# Mutations of a nanobody against cystatin Pr15a

The surface that the nanobody covers on cystatin Pr15a, from Reduviidae, comprises one side of a helix rich in charged residues, nonpolar side chains on the neighbouring strands, and a loop bearing a proline and a tryptophan. Every structure and binding outcome described here is computed rather than measured.

Target sequence: MFTVKLLAFMVVAVSLQHLAEATPKVCAGCPVEVDPNREDIKKSLAHVMAAKNSPDELVRIIKASTQVVNGIKYKVVFEVKNPSTNQVKICKTAYVSRPWEYEGYNVLEFGCKA

Starting nanobody: EVQLQESGGGLVQAGGSLRLSCAASGSSISDDTVGWYRQAPGKQREVVAVIFLGDYTDYVDSVKGRFTISRDNAKNTVYLQMNSLKPEDTAVYYCNVTRLGSGPKSEWGKGTLVTVSS

The two are predicted to dock like this:
Amino acid sequence: MFTVKLLAFMVVAVSLQHLAEATPKVCAGCPVEVDPNREDIKKSLAHVMAAKNSPDELVRIIKASTQVVNGIKYKVVFEVKNPSTNQVKICKTAYVSRPWEYEGYNVLEFGCKA
Amino acid sequence: EVQLQESGGGLVQAGGSLRLSCAASGSSISDDTVGWYRQAPGKQREVVAVIFLGDYTDYVDSVKGRFTISRDNAKNTVYLQMNSLKPEDTAVYYCNVTRLGSGPKSEWGKGTLVTVSS
Repeated sequence: MFTVKLLAFMVVAVSLQHLAEATPKVCAGCPVEVDPNREDIKKSLAHVMAAKNSPDELVRIIKASTQVVNGIKYKVVFEVKNPSTNQVKICKTAYVSRPWEYEGYNVLEFGCKA
Repeated sequence: EVQLQESGGGLVQAGGSLRLSCAASGSSISDDTVGWYRQAPGKQREVVAVIFLGDYTDYVDSVKGRFTISRDNAKNTVYLQMNSLKPEDTAVYYCNVTRLGSGPKSEWGKGTLVTVSS
């Protein structure tokens, strides 16, 4: 009797924590995490890296999201390597496409950490 | 250079359906990001739907579940199937191709009018 009551309590407690932890964020036009291997992400990131005059080579895309808001907003986390020094860095960038307003991408952030 | 021709616009009652086509000529658009945009009177042009290389798609929230973008590479054409149309969908609809070749450059169609009566 005691062990059955304790197990039932533990199951309920875990279920409540799980539901609270899984509570979805409510937002209009939330970013959607996408397959980092998508070729469109690789191509758009290559243009952003070129526009920033990055000396680095792309190693891999770790994480990417897209968002349809006022335009198409991209957020990308990626690994690069400097071909001259072999230094590896993890980078983050955010950029927006608004083809009715401008060509290319408006780069909102671009930063790297060794 | 690519030229875009939209078609399929018109007058439709609320709850009805239309299918828009964006036929491309001059070069293939199979590797490009293609989107449908709309502009209501007095408003800025907005993204409606986009199809990426690999046929991944995304939509503005207000059309999710009602509109479907698709691509037929053999016909060099992108479609927008619009179901459950609302008066708020009334706008000129534009097709845009964003080419990523030697540099990002977009091309626009001339637009097709969609009017949804209540």

Residues are numbered sequentially along each chain, without an antibody numbering scheme. Initially, the binder's CDR2 lies by target R38 to K43, and its CDR3 reaches target H47 and the loop from P99 to Y105. Binder framework residues Y37, R45, V47 and W108 surround target W100. Each design adds one mutation to the running best, beginning with this nanobody.

## CDR2 at the start of the target helix

F52D puts aspartate in place of a CDR2 phenylalanine that rests against target R38 and D40. The design is predicted to bind much more weakly than the starting nanobody. No reliable pose emerges, so its contacts are unknown. Losing the ring while bringing a negative charge near target D40 is a plausible cause.

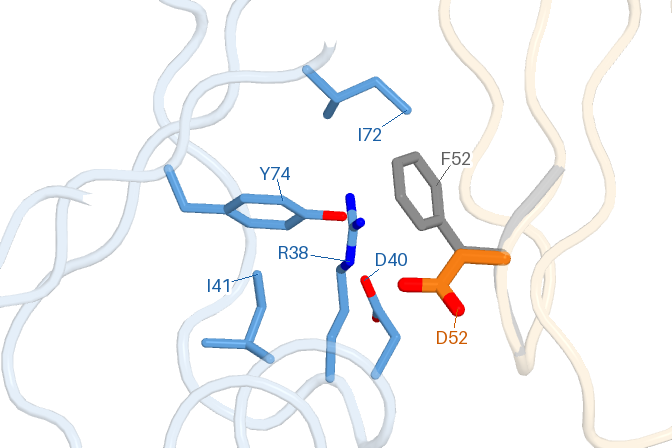
F52D is overlaid on the earlier pose near target R38, D40, I72 and Y74, with the old side chain gray, the new one orange and target residues blue. Each close-up shows one of several predicted models, with close polar atoms joined by dashes; the text follows the consensus of the predictions, so the two can differ.

## CDR3 between the helix and the loop

Binder P104 in CDR3 touches target H47, G104 and Y105, and the next design carries P104S. This mutation is predicted to impair binding and is dropped. Serine only grazes those residues and target E103, which suggests that the proline ring supplies useful packing surface.

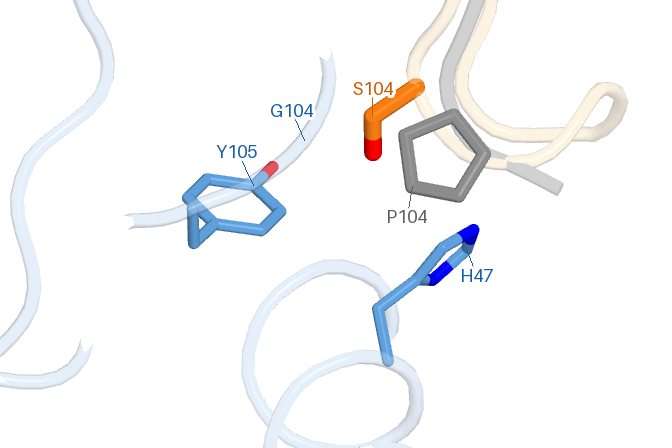
P104S is shown with target H47, G104 and Y105.

S106T adds a methyl group to a CDR3 serine that hydrogen bonds to target E103 through both backbone and side chain. The result is expected to be a weaker binder than the starting nanobody. Threonine keeps one hydrogen bond and touches target P99, but the backbone bond disappears, perhaps because the branched side chain shifts the local backbone.

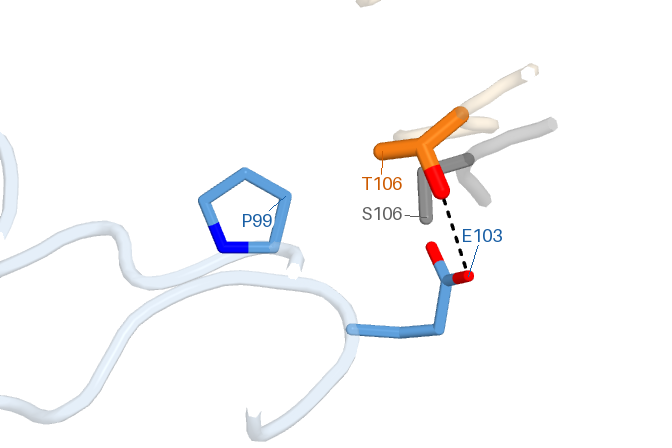
S106T appears beside target P99 and E103.

In G103L, leucine replaces a CDR3 glycine that only brushes target H47. The mutation is predicted to be harmless but brings no advantage and is not kept. Leucine makes equally little contact. Elsewhere, the backbone hydrogen bond to target H47 passes from binder L100 to S102, and binder V60 meets target V68. The added bulk apparently finds little to pack against.

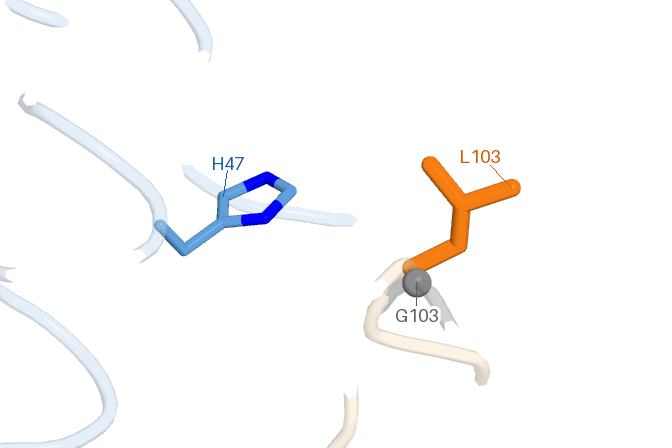
G103L is shown near target H47.

L100Y changes a CDR3 leucine that lies against target K43 and H47 and bonds to H47 through its backbone. Predicted binding is about the same, so the starting nanobody remains the running best. Tyrosine retains only the K43 contact, suggesting that this position's interactions with H47 are dispensable.

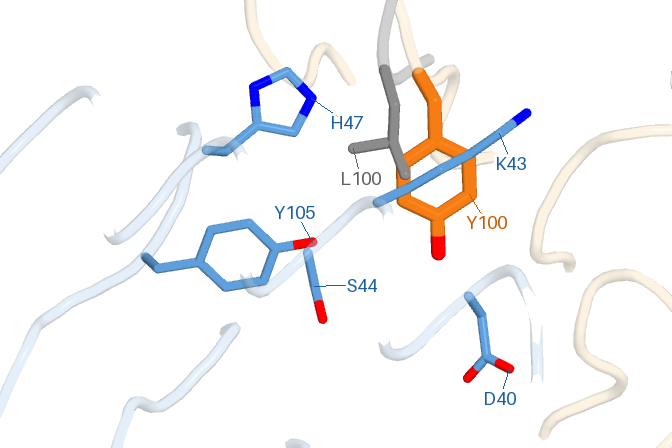
L100Y is drawn with target D40, K43, S44, H47 and Y105.

T98I substitutes isoleucine for a CDR3 threonine that has no consistent target contact. It is predicted to improve binding greatly, and this design becomes the running best. Isoleucine packs against target P99 and W100, and the pose shifts. Binder V47, V50 and V60 gain contacts with target V69, V68 and A28, respectively, while binder Y37, R45 and V47 lose those with P99, W100 and G71. The larger nonpolar side chain probably covers ring surfaces that threonine leaves unused.

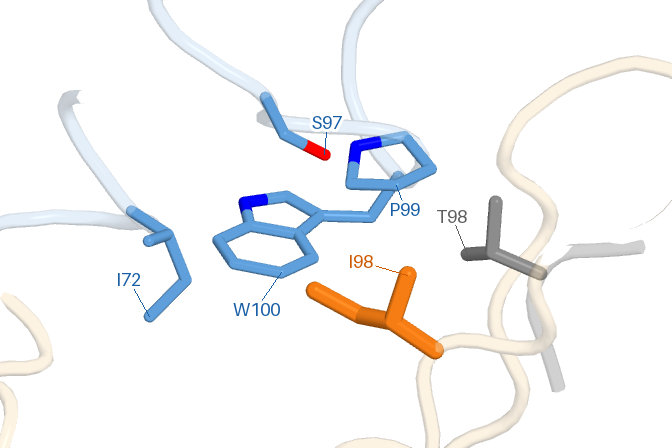
T98I is shown with target I72, S97, P99 and W100.

With I98 in place, K105M removes the charge of a CDR3 lysine that makes only glancing contact with target P99. It is predicted to be very harmful, and lysine stays. The complex cannot be modelled with confidence, and the lysine's sparse contacts do not explain so large a loss.

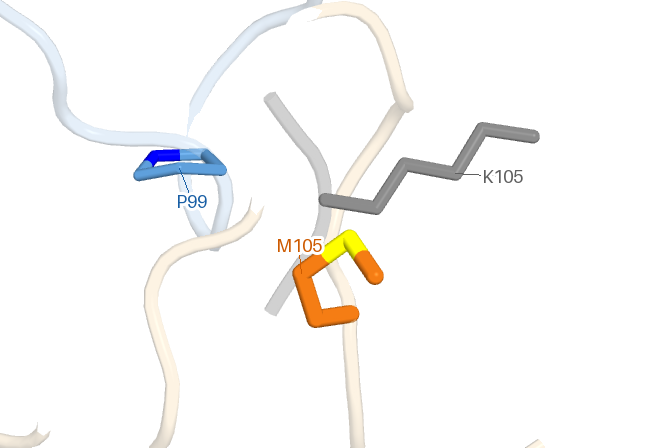
K105M is overlaid on the earlier pose beside target P99.

## CDR2 and the target strands

In the running best, binder F52 contacts target R38 and I72. With F52S, the nanobody is expected to be a much weaker binder, and the mutation is discarded. There is no dependable pose to inspect. Because serine is neutral, the result suggests that loss of the ring is damaging even without the charge of aspartate.

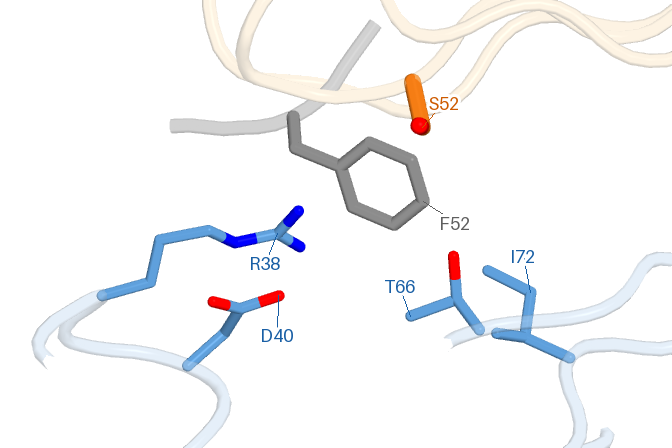
F52S appears with target R38, D40, T66 and I72.

Y59T shortens a CDR2 tyrosine that lightly touches target G29 and V68. Binding is predicted to be essentially unchanged, and the mutation is not carried forward. Threonine just reaches target A28, consistent with a peripheral position where neither side chain contributes much.

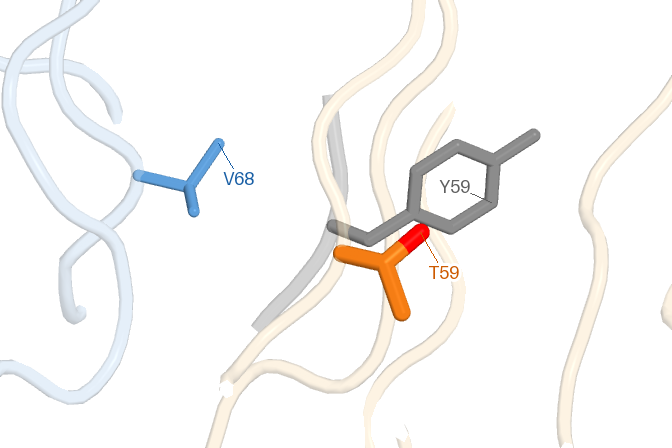
Y59T is shown near target V68.

## CDR3 along the target loop

P104Y introduces tyrosine where the binder's proline now contacts target P99, G104 and Y105. This design is predicted to bind more tightly and becomes the running best, carrying I98 and Y104. Tyrosine lies against target E103, G104 and Y105 and hydrogen bonds to S97. The pose shifts, restoring the contacts of binder Y37 with target P99 and binder R45 with target W100, the latter with a backbone hydrogen bond. Binder V47, V50 and F52 lose contact with target V69, V68 and R38, respectively. The broad ring likely covers this loop better than proline or serine can.

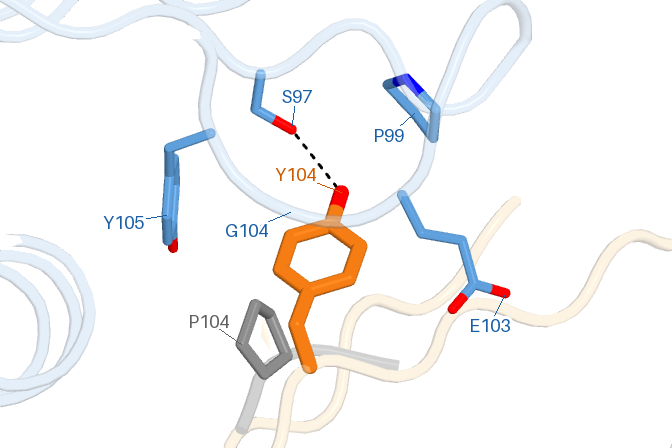
P104Y is shown with target S97, P99, E103, G104 and Y105, with the old binder superimposed on the new pose.

Binder N96 in CDR3 sits against target P99, and N96K makes it longer and positively charged. The mutation is predicted to impair binding severely and is not retained. No trustworthy pose results. Lysine may be hard to accommodate in the largely nonpolar packing around P99.

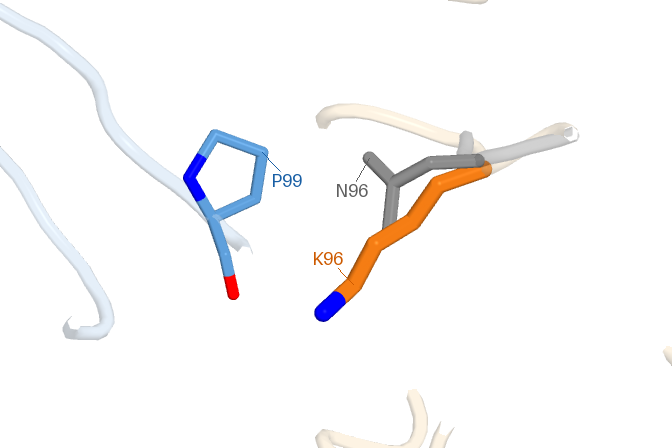
N96K is overlaid on the earlier pose next to target P99.

Y104S removes the binder ring that spans target E103 to Y105, together with its bond to S97. This design is predicted to bind far more weakly than the running best. Serine merely skims E103. As the pose shifts, binder I98 gains contact with target P99, but binder Y37 and R45 lose their interactions with P99 and W100. Serine seems too short to hold this part of the interface together.

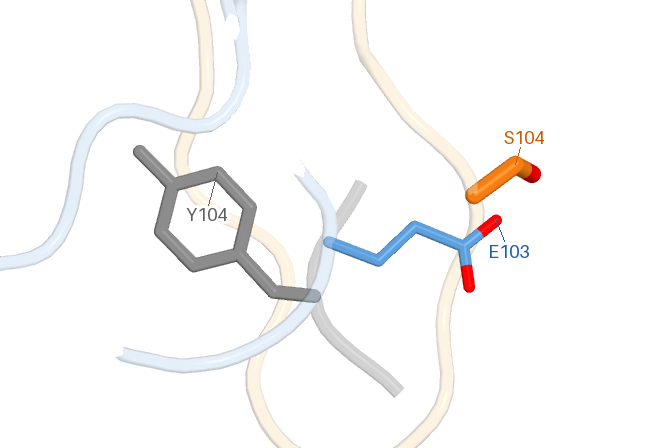
Y104S is shown near target E103, with the old binder superimposed on the new pose.

Y104D exchanges the same loop-covering tyrosine for aspartate. A much weaker binder is expected, so tyrosine stays. The binding mode is uncertain, but aspartate lacks the ring's surface and may also be repelled by target E103.

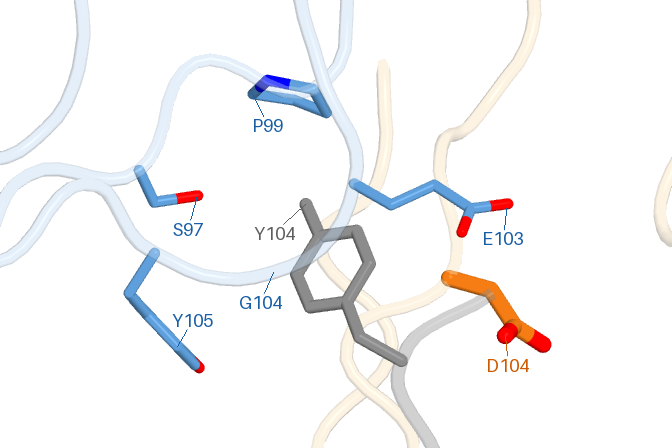
Y104D is drawn with target S97, P99, E103, G104 and Y105.

## The contacts near target D40 and E103

F52H places histidine in CDR2, where phenylalanine now touches target D40, I72 and Y74. The mutation is predicted to be helpful and joins I98 and Y104 in the running best. Histidine both packs against D40 and hydrogen bonds to it. Binder Y56 gains a hydrogen bond to target D35, and binder V47 gains contacts with target I72 and W100, while binder Y104 loses its bond to S97. Histidine probably suits the site because it retains a flat ring and offers a donor to the carboxylate.

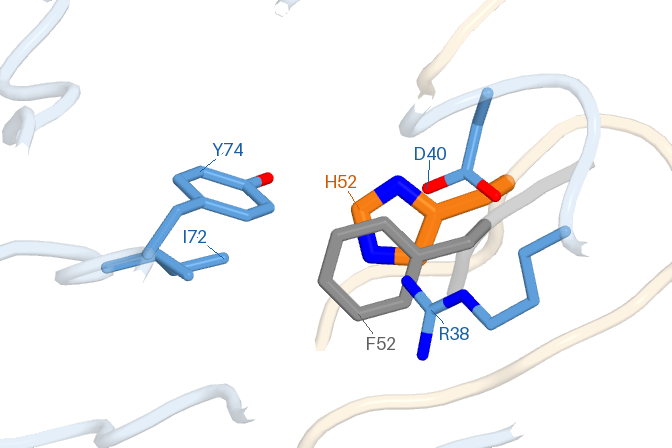
F52H appears with target R38, D40, I72 and Y74.

Y104S is next made in the H52 background, where the binder's tyrosine covers target E103, G104 and Y105 without bonding to S97. It is again predicted to be very harmful and is dropped. Serine hardly reaches E103, binder Y56 loses its bond to target D35, and binder L100 trades target K43 and S44 for H47. This points to ring packing, more than the S97 bond, as the tyrosine's main contribution.

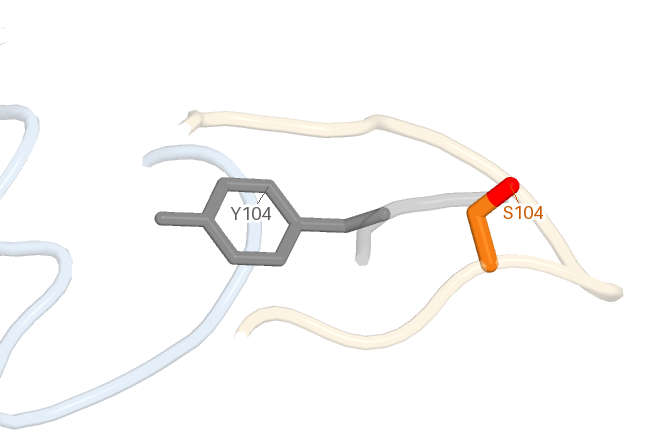
Y104S is shown with the old binder superimposed on the new pose and no target residue close enough to draw.

H52T replaces the binder histidine that touches and hydrogen bonds to target D40. The design is predicted to bind far more weakly, leaving the running best unchanged. It yields no reliable pose. Threonine can donate a hydrogen bond but, like serine, probably lacks the reach and surface of a ring.

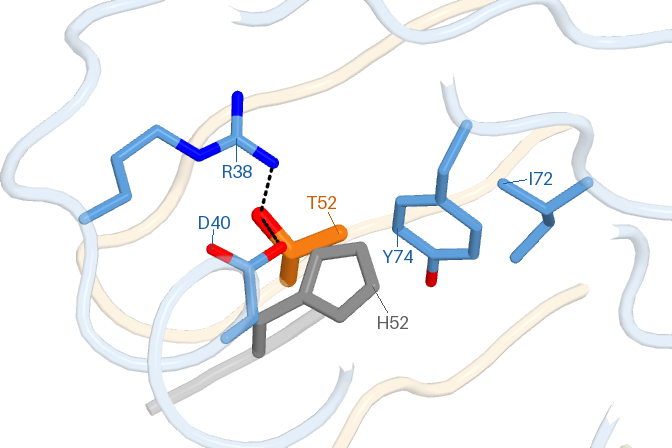
H52T is drawn with target R38, D40, I72 and Y74.

## The whole interface

The best design overall carries F52H, T98I and P104Y. It is predicted to bind much more tightly than the starting nanobody, and its interface is modelled with confidence.

Final nanobody: EVQLQESGGGLVQAGGSLRLSCAASGSSISDDTVGWYRQAPGKQREVVAVIHLGDYTDYVDSVKGRFTISRDNAKNTVYLQMNSLKPEDTAVYYCNVIRLGSGYKSEWGKGTLVTVSS

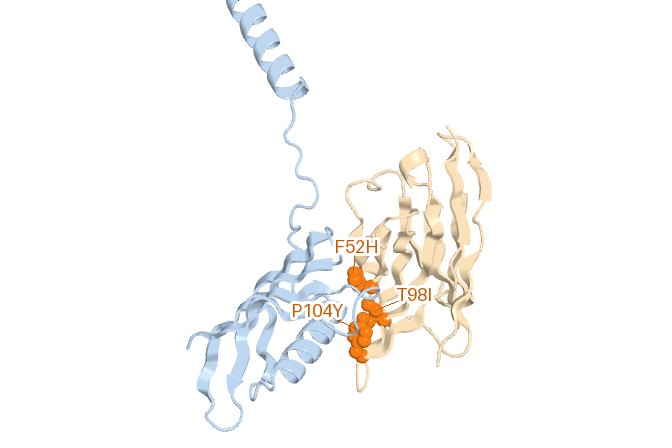
The final complex has the target in pale blue and the binder in pale orange, with the side chains from F52H, T98I and P104Y as orange spheres.

The predictions favor a binder that encloses target P99 and W100, with a nonpolar side chain such as isoleucine at position 98 alongside framework Y37, R45, V47 and W108. They favor a broad ring at binder position 104, where tyrosine covers target E103 to Y105. At binder position 52 they prefer a ring that can also hydrogen bond to target D40, with histidine ahead of phenylalanine. In the final model, binder Y56 and D58 add polar contacts to target D35, R38 and T66, although neither these residues nor the framework are tested by mutation.

The predictions argue against small polar or acidic residues at binder positions 52 and 104, and against N96K, K105M and S106T. The single substitutions tried at binder positions 59, 100 and 103 make little predicted difference.